Q: What is the starting design, and how does it sit on its target?

A: It is a nanobody against a VHS domain-containing protein from Eumetazoa.

Target: MGKGGGTFERLLDKATSQLLLETDWESILQICDLIRQGDTQAKYAIGAIKKKLMDKNPHVALYGLEVLESVVKNCGPDSP

Starting nanobody: EVQLVESGGGLVQAGDSLRLSCTASGRSIRYLTVAWFRQAPGKEREFVSVIRLYRGSTDYADSVRGRFSISADSAKNTVYLQMNSLKPEDTAVYYCAVSRWLLYSGYDDESQYEHWGQGTQVTVSS

Modelled complex:
Amino acid sequence: MGKGGGTFERLLDKATSQLLLETDWESILQICDLIRQGDTQAKYAIGAIKKKLMDKNPHVALYGLEVLESVVKNCGPDSP
Amino acid sequence: EVQLVESGGGLVQAGDSLRLSCTASGRSIRYLTVAWFRQAPGKEREFVSVIRLYRGSTDYADSVRGRFSISADSAKNTVYLQMNSLKPEDTAVYYCAVSRWLLYSGYDDESQYEHWGQGTQVTVSS
């Protein structure tokens, strides 16, 4: 379903970039929009985000954690 | 770290207007959910109004709908509560609160909010 180079993948790379000076909330919330709209399957998105957690660069991994928490909290039936 | 400072409270007469301000520091409100709650003496804290700046939306408690208006100025990192046609029943300490989550539901539940201001007193005399 998610092929490389798509909108979700660009947003995830942007939101987890080691060049960030602070959390990129715009990109994170747009990722949440894609998942809530059904444009990106939640299972695929979570898998891709989990790969960022394994990144050798700790900044990328920490941003990945923030993306994951936001997806869990803002998206799907588990969201308050 | 988000810090919130309310201002604009005071003593007014029934029918008057007041505008409250809630200025945030440490993080842009552009991606936050910001709400006003109020607590009258001896009562539970209750929801007043909410604004979600991401994709923009607002809501109000039924008791203030049509009289109160919530707005924001992102450049000043400030949320406003315009309170018109004030009644003695509006007397309370008003608090602003923020959540980093969108809160598509549950925005009227105070437990959903992570950071709170110190509150500003509004007193409406008859």

Numbering is sequential along each chain, without an antibody scheme. All structures and outcomes here are predictions, not measurements.

The site is mostly helical. In CDR1, Arg27 and Tyr31 rest against target Trp25. In CDR2, Tyr54 and Arg55 meet target Asp33. In CDR3, Arg100, Trp101, Leu102 and Tyr104 reach target Glu69, Lys73, Asn74 and Arg36, respectively. Each variant edits the template, the best nanobody so far.

Q: Is the predicted effect of L102Y on affinity positive, negative or null?

A: Negative. Leu102 lies against target Leu29 and Asn74, and its backbone hydrogen-bonds to Asn74. Tyrosine keeps only Leu29, suggesting the ring fits poorly, although binder Gln112 gains a hydrogen bond to target Lys73.

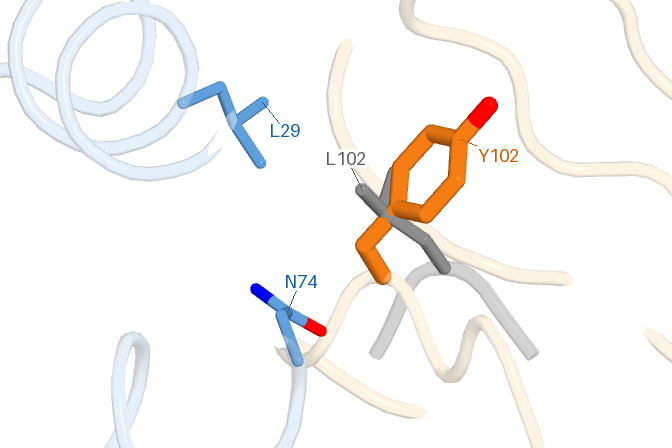
L102Y beside target Leu29 and Asn74, with the old side chain gray, the new one orange and target residues blue. Only one of the repeated predictions is pictured each time, with dashes for its possible hydrogen bonds; the text goes by what most predictions agree on, which may be fewer bonds.

Q: Should the Q112E variant bind worse than the template?

A: No, it should bind better. In CDR3, Gln112 only grazes target Lys73 and Pro80. Glutamate adds a negative charge at similar size and forms a salt bridge with Lys73. Q112E enters the template.

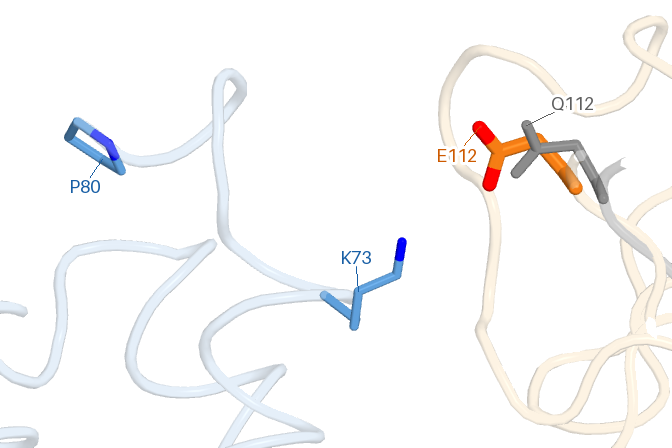
Q112E with target Lys73 and Pro80.

Q: Is Y31F expected to strengthen or weaken the complex?

A: Neither. Both rings cover target Trp25, Glu26 and Leu29, so the hydroxyl appears dispensable. Tyr31 stays.

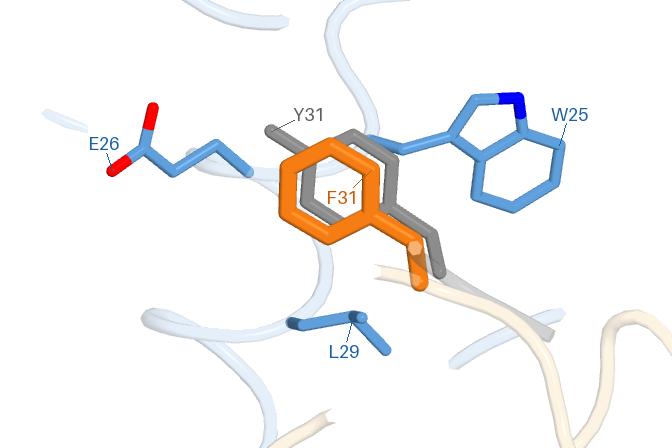
Y31F with target Trp25, Glu26 and Leu29.

Q: Is predicted binding enhanced by L102H?

A: No, greatly diminished. The model cannot place this variant with confidence, so its contacts are unknown. A polar ring may be a poor substitute for leucine against hydrophobic target Leu29.

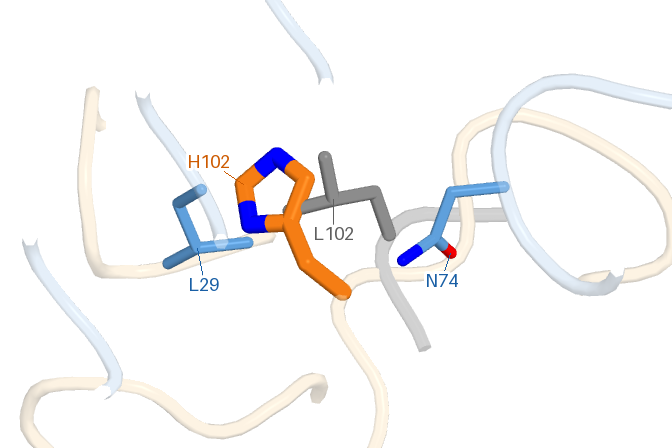
L102H with target Leu29 and Asn74.

Q: What is the computed effect of Y54I/R55K on affinity?

A: Strongly negative. Lysine preserves Arg55's salt bridge to target Asp33. Isoleucine still touches target Leu29 but loses Tyr54's packing and hydrogen bond with Asp33. That loss is a plausible cause, though the two edits cannot be separated.

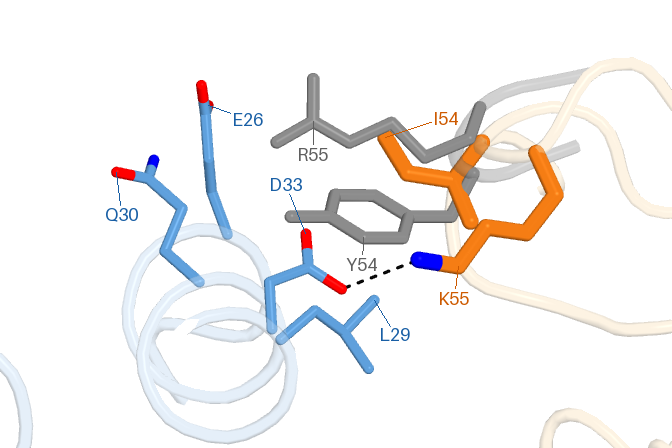
Y54I/R55K with target Glu26, Leu29, Gln30 and Asp33.

Q: Should R100V bind worse than the template?

A: Yes, it is predicted to be far worse. Arg100 only brushes target Glu69 in this template. Valine instead skims target Trp25, which binder Trp101 now also contacts. These small shifts hardly explain the drop, though losing a positive charge near acidic residues may matter.

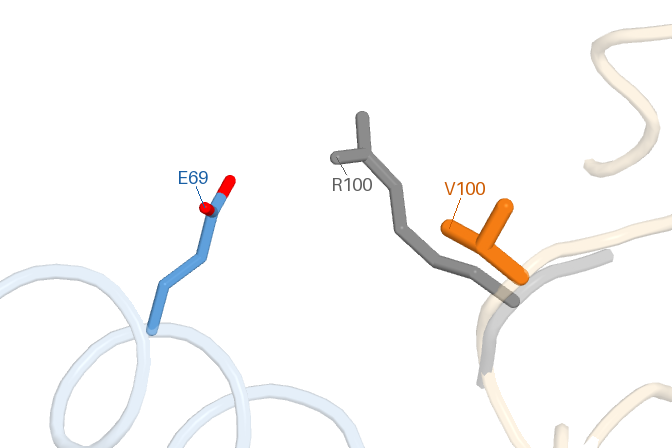
R100V with target Glu69.

Q: Does L102S strengthen or weaken the modelled complex?

A: It weakens it greatly. Serine retains both the packing and the backbone hydrogen bond with target Asn74 but loses Leu29, and binder Arg27 leaves target Trp25. The backbone bond apparently cannot substitute for leucine's hydrophobic contact.

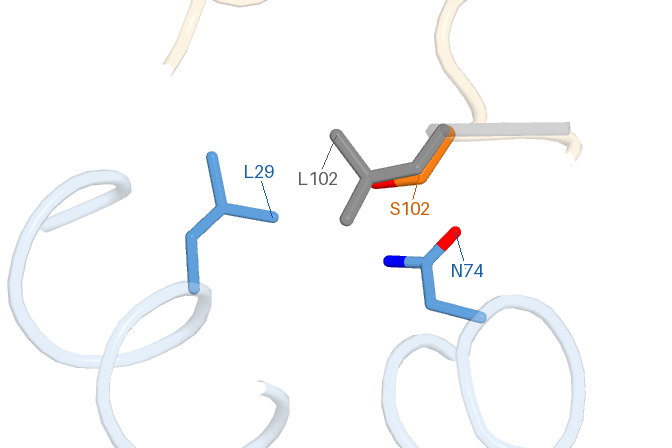
L102S with target Leu29 and Asn74.

Q: Is binding expected to be enhanced by Y54R?

A: No, sharply diminished. Arginine keeps target Leu29 and forms salt bridges with Glu26 and Asp33, while binder Tyr104 gains contact with target Asn74. But binder Arg55 loses its own bridge to Asp33. The neighbouring arginines may compete, and tyrosine's ring is gone.

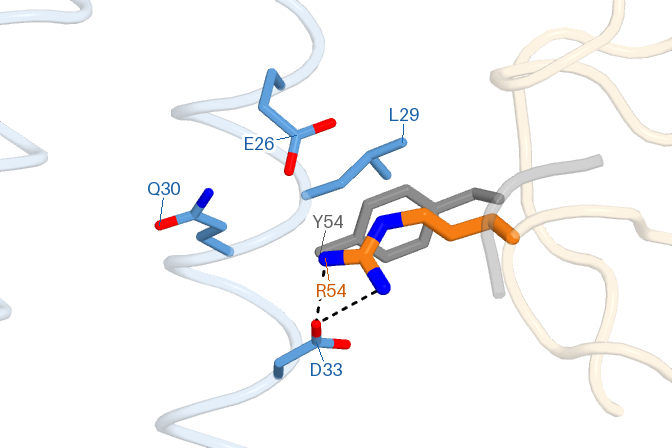
Y54R with target Glu26, Leu29, Gln30 and Asp33.

Q: Is the predicted effect of L102M/Y104N positive, negative or null?

A: Negative. Methionine preserves leucine's contacts. Asparagine rests on target Arg36, as Tyr104 does, and adds hydrogen bonds to the backbone of target Asn74 and Pro80. The contacts do not explain the decline, and neither edit can be singled out.

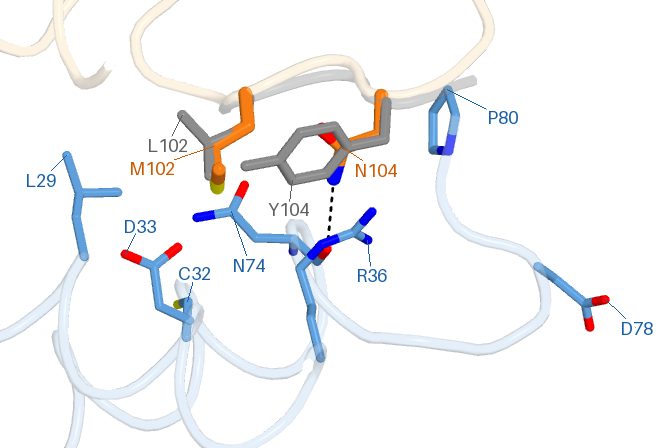
L102M/Y104N with target Leu29, Asp33, Arg36, Asn74 and Pro80, among others.

Q: Would Y31T be expected to bind worse than the template?

A: Yes, much worse. Threonine still touches target Trp25, Glu26 and Leu29. Binder Tyr54 even gains packing with target Gln30, and binder Tyr104 a hydrogen bond to target Asp33. A small side chain probably covers the patch less fully than a ring.

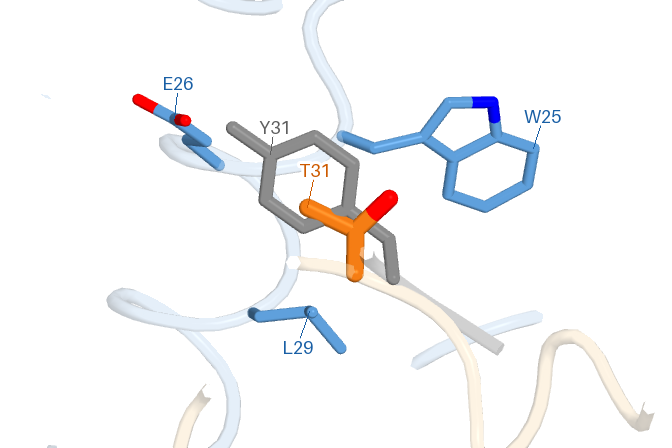
Y31T with target Trp25, Glu26 and Leu29.

Q: Does Y54T strengthen or weaken the predicted complex?

A: It weakens it severely, and no reliable binding arrangement emerges. Threonine has a hydroxyl but is presumably too short to span target Leu29 and Asp33 as tyrosine does.

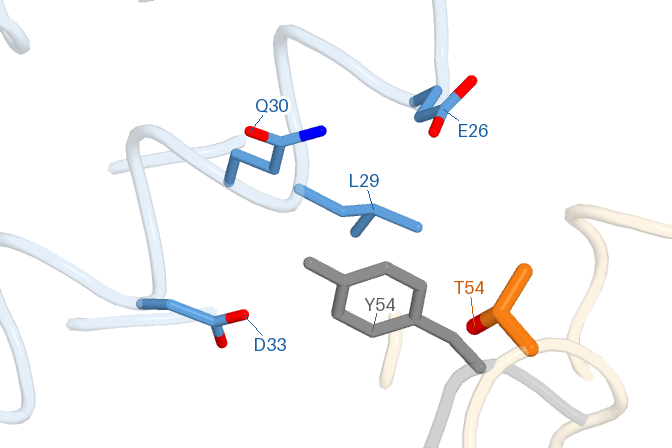
Y54T with target Glu26, Leu29, Gln30 and Asp33.

Q: Is computed binding enhanced by R27A?

A: No, greatly diminished, and the nanobody's placement becomes uncertain. Arg27 lies against target Trp25. Arginine can stack on an aromatic ring in a way alanine cannot, though it might also support CDR1's shape.

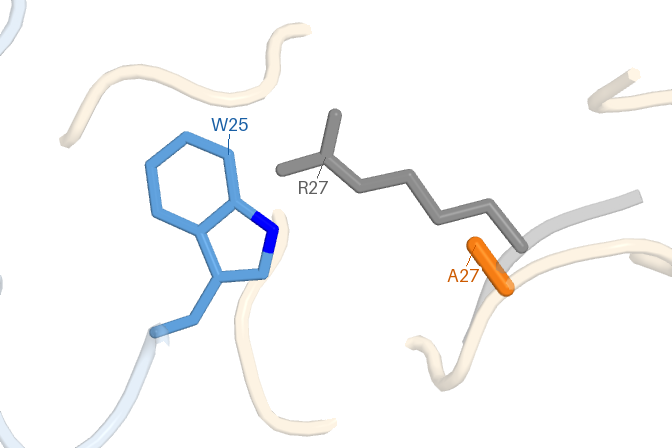
R27A with target Trp25.

Q: How does S28T affect predicted affinity?

A: Positively. Neither serine nor threonine makes lasting target contact at this CDR1 position, and binder Arg27 loses its packing with target Trp25. The contacts leave the gain unexplained; threonine's branching might steady the loop. S28T is carried forward.

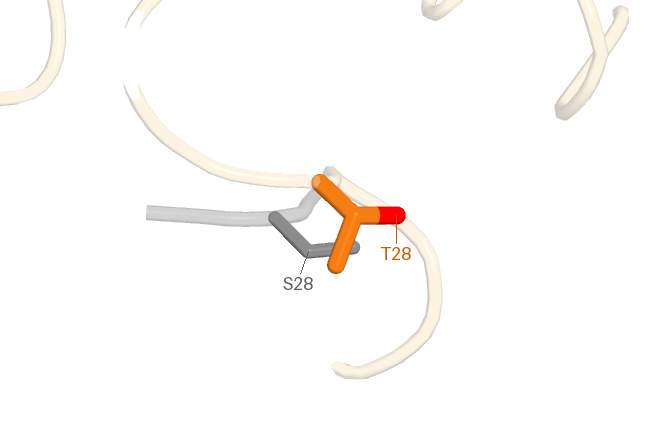
S28T, with no target residue close enough to draw.

Q: Should Y54W bind worse than the template?

A: No, it should bind better. Tyr54 covers target Leu29 and Asp33, hydrogen-bonding to Asp33 and the Gln30 backbone. Tryptophan gives up the Gln30 bond but keeps the one to Asp33 and spreads across Glu26, Leu29, Gln30 and Asp33. A broader ring that still donates a hydrogen bond seems to suit this helix face. Y54W joins the template.

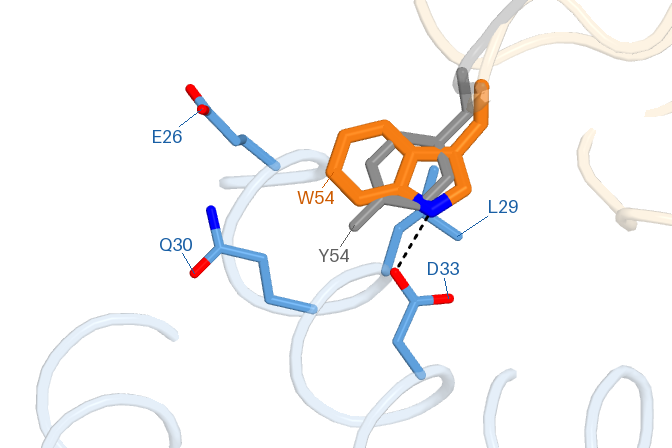
Y54W with target Glu26, Leu29, Gln30 and Asp33.

Q: Is Y104E predicted to strengthen or weaken the complex?

A: Neither. Glutamate trades tyrosine's packing on target Arg36 for a salt bridge, while binder Arg55 ends up near that same positive residue. Attraction and repulsion may cancel. Tyr104 stays.

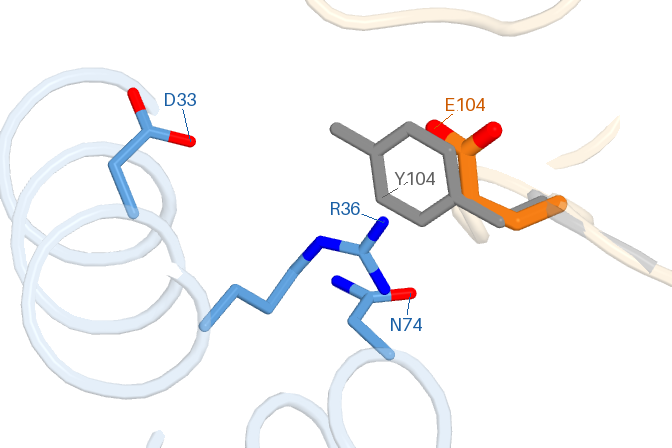
Y104E with target Asp33, Arg36 and Asn74.

Q: Is modelled binding enhanced by Y31V?

A: No, diminished. Valine holds none of tyrosine's contacts with target Trp25, Glu26 and Leu29 consistently. Together with phenylalanine and threonine, this suggests the position needs a ring's reach, not just hydrophobicity.

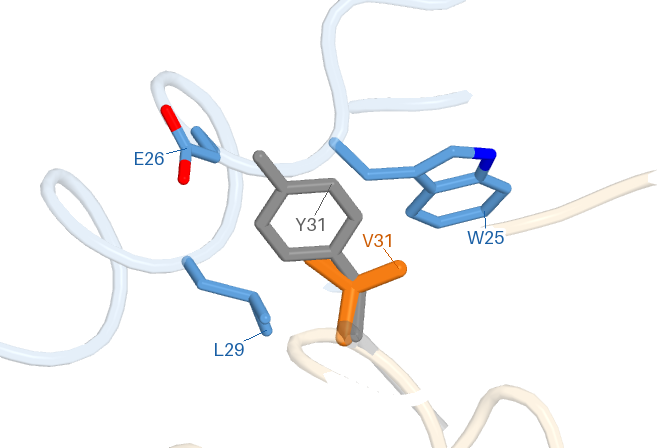
Y31V with target Trp25, Glu26 and Leu29.

Q: Is the expected effect of W54V positive, negative or null?

A: Strongly negative. Valine touches only target Leu29, losing Glu26, Gln30 and Asp33, including the hydrogen bond. It apparently lacks both the surface and the donor this position uses.

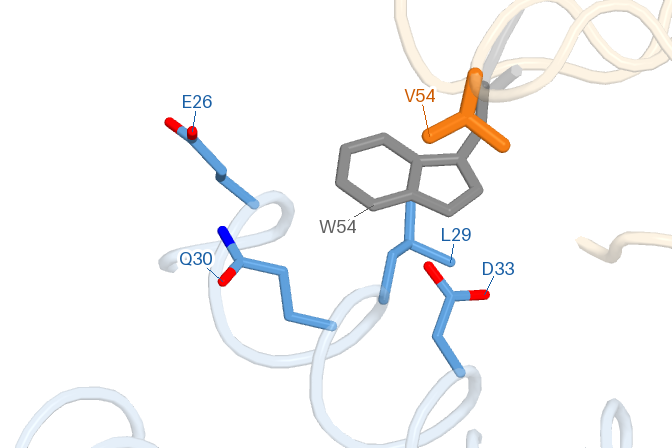
W54V with target Glu26, Leu29, Gln30 and Asp33.

Q: Should W54F/L102I bind worse than the template?

A: Yes, far worse by prediction. Isoleucine keeps leucine's contacts. Phenylalanine retains target Glu26 and Leu29 but loses Gln30 and Asp33, and its ring has no hydrogen-bond donor. That may be the cost, but isoleucine's different shape could contribute.

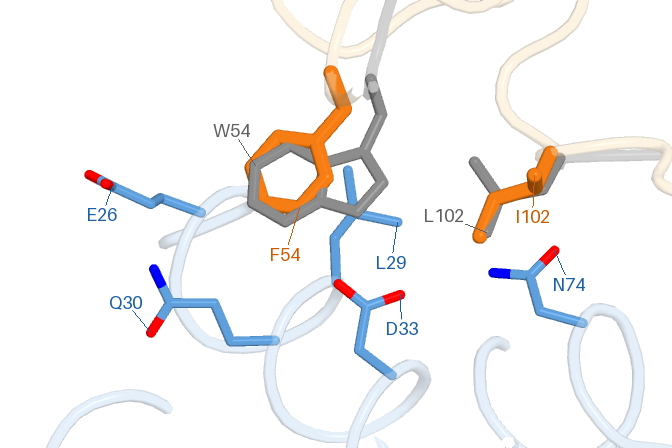
W54F/L102I with target Glu26, Leu29, Gln30, Asp33 and Asn74.

Q: Does W101Y/S105Y strengthen or weaken the computed complex?

A: It strengthens it. Tyr101 keeps tryptophan's contacts with target Ser70 and Lys73 but releases Glu69. Tyr105, like serine, only grazes target Asp78. Binder Arg100 gains a salt bridge with target Glu66, perhaps given room by the smaller ring next door. Neither edit can be credited alone, and both are kept.

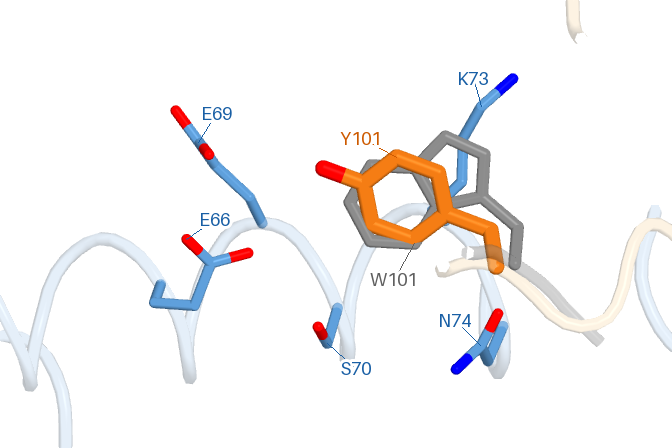
W101Y with target Glu66, Glu69, Ser70, Lys73 and Asn74.

Q: Which design is best overall?

A: The one carrying S28T/Y54W/W101Y/S105Y/Q112E. It is predicted to bind far better than the start, with a confidently modelled interface in which Arg27 again rests on target Trp25.

Final nanobody: EVQLVESGGGLVQAGDSLRLSCTASGRTIRYLTVAWFRQAPGKEREFVSVIRLWRGSTDYADSVRGRFSISADSAKNTVYLQMNSLKPEDTAVYYCAVSRYLLYYGYDDESEYEHWGQGTQVTVSS

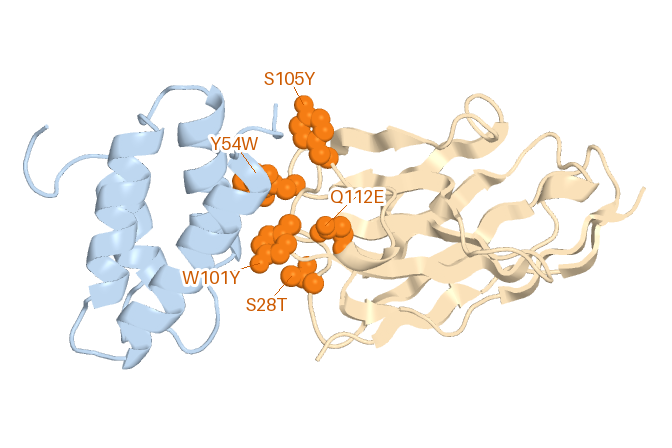
The final complex, with the target pale blue, the binder pale orange and side chains differing from the start as orange spheres.

Q: What does this target want from a binder?

A: The predictions favor broad coverage around target Trp25 and Leu29. On the binder, that means an aromatic ring at 31, leucine at 102, and at 54 a large ring that can hydrogen-bond to target Asp33, with tryptophan the best tried. They also favor keeping Arg27 by target Trp25 and Arg100 near Glu66, and placing glutamate at 112 opposite Lys73.

Binder Arg55 pairs with target Asp33, and rings at 101 and 104 rest on target Lys73 and Arg36, though glutamate does about as well at 104. Thr28 helps without steady contact, and Tyr101 and Tyr105 are supported only as a pair.

The predictions disfavor small side chains at 27, 31, 54 and 100, arginine at 54, and rings or small polar residues at 102. Extra salt bridges or hydrogen bonds do not by themselves ensure better predicted binding.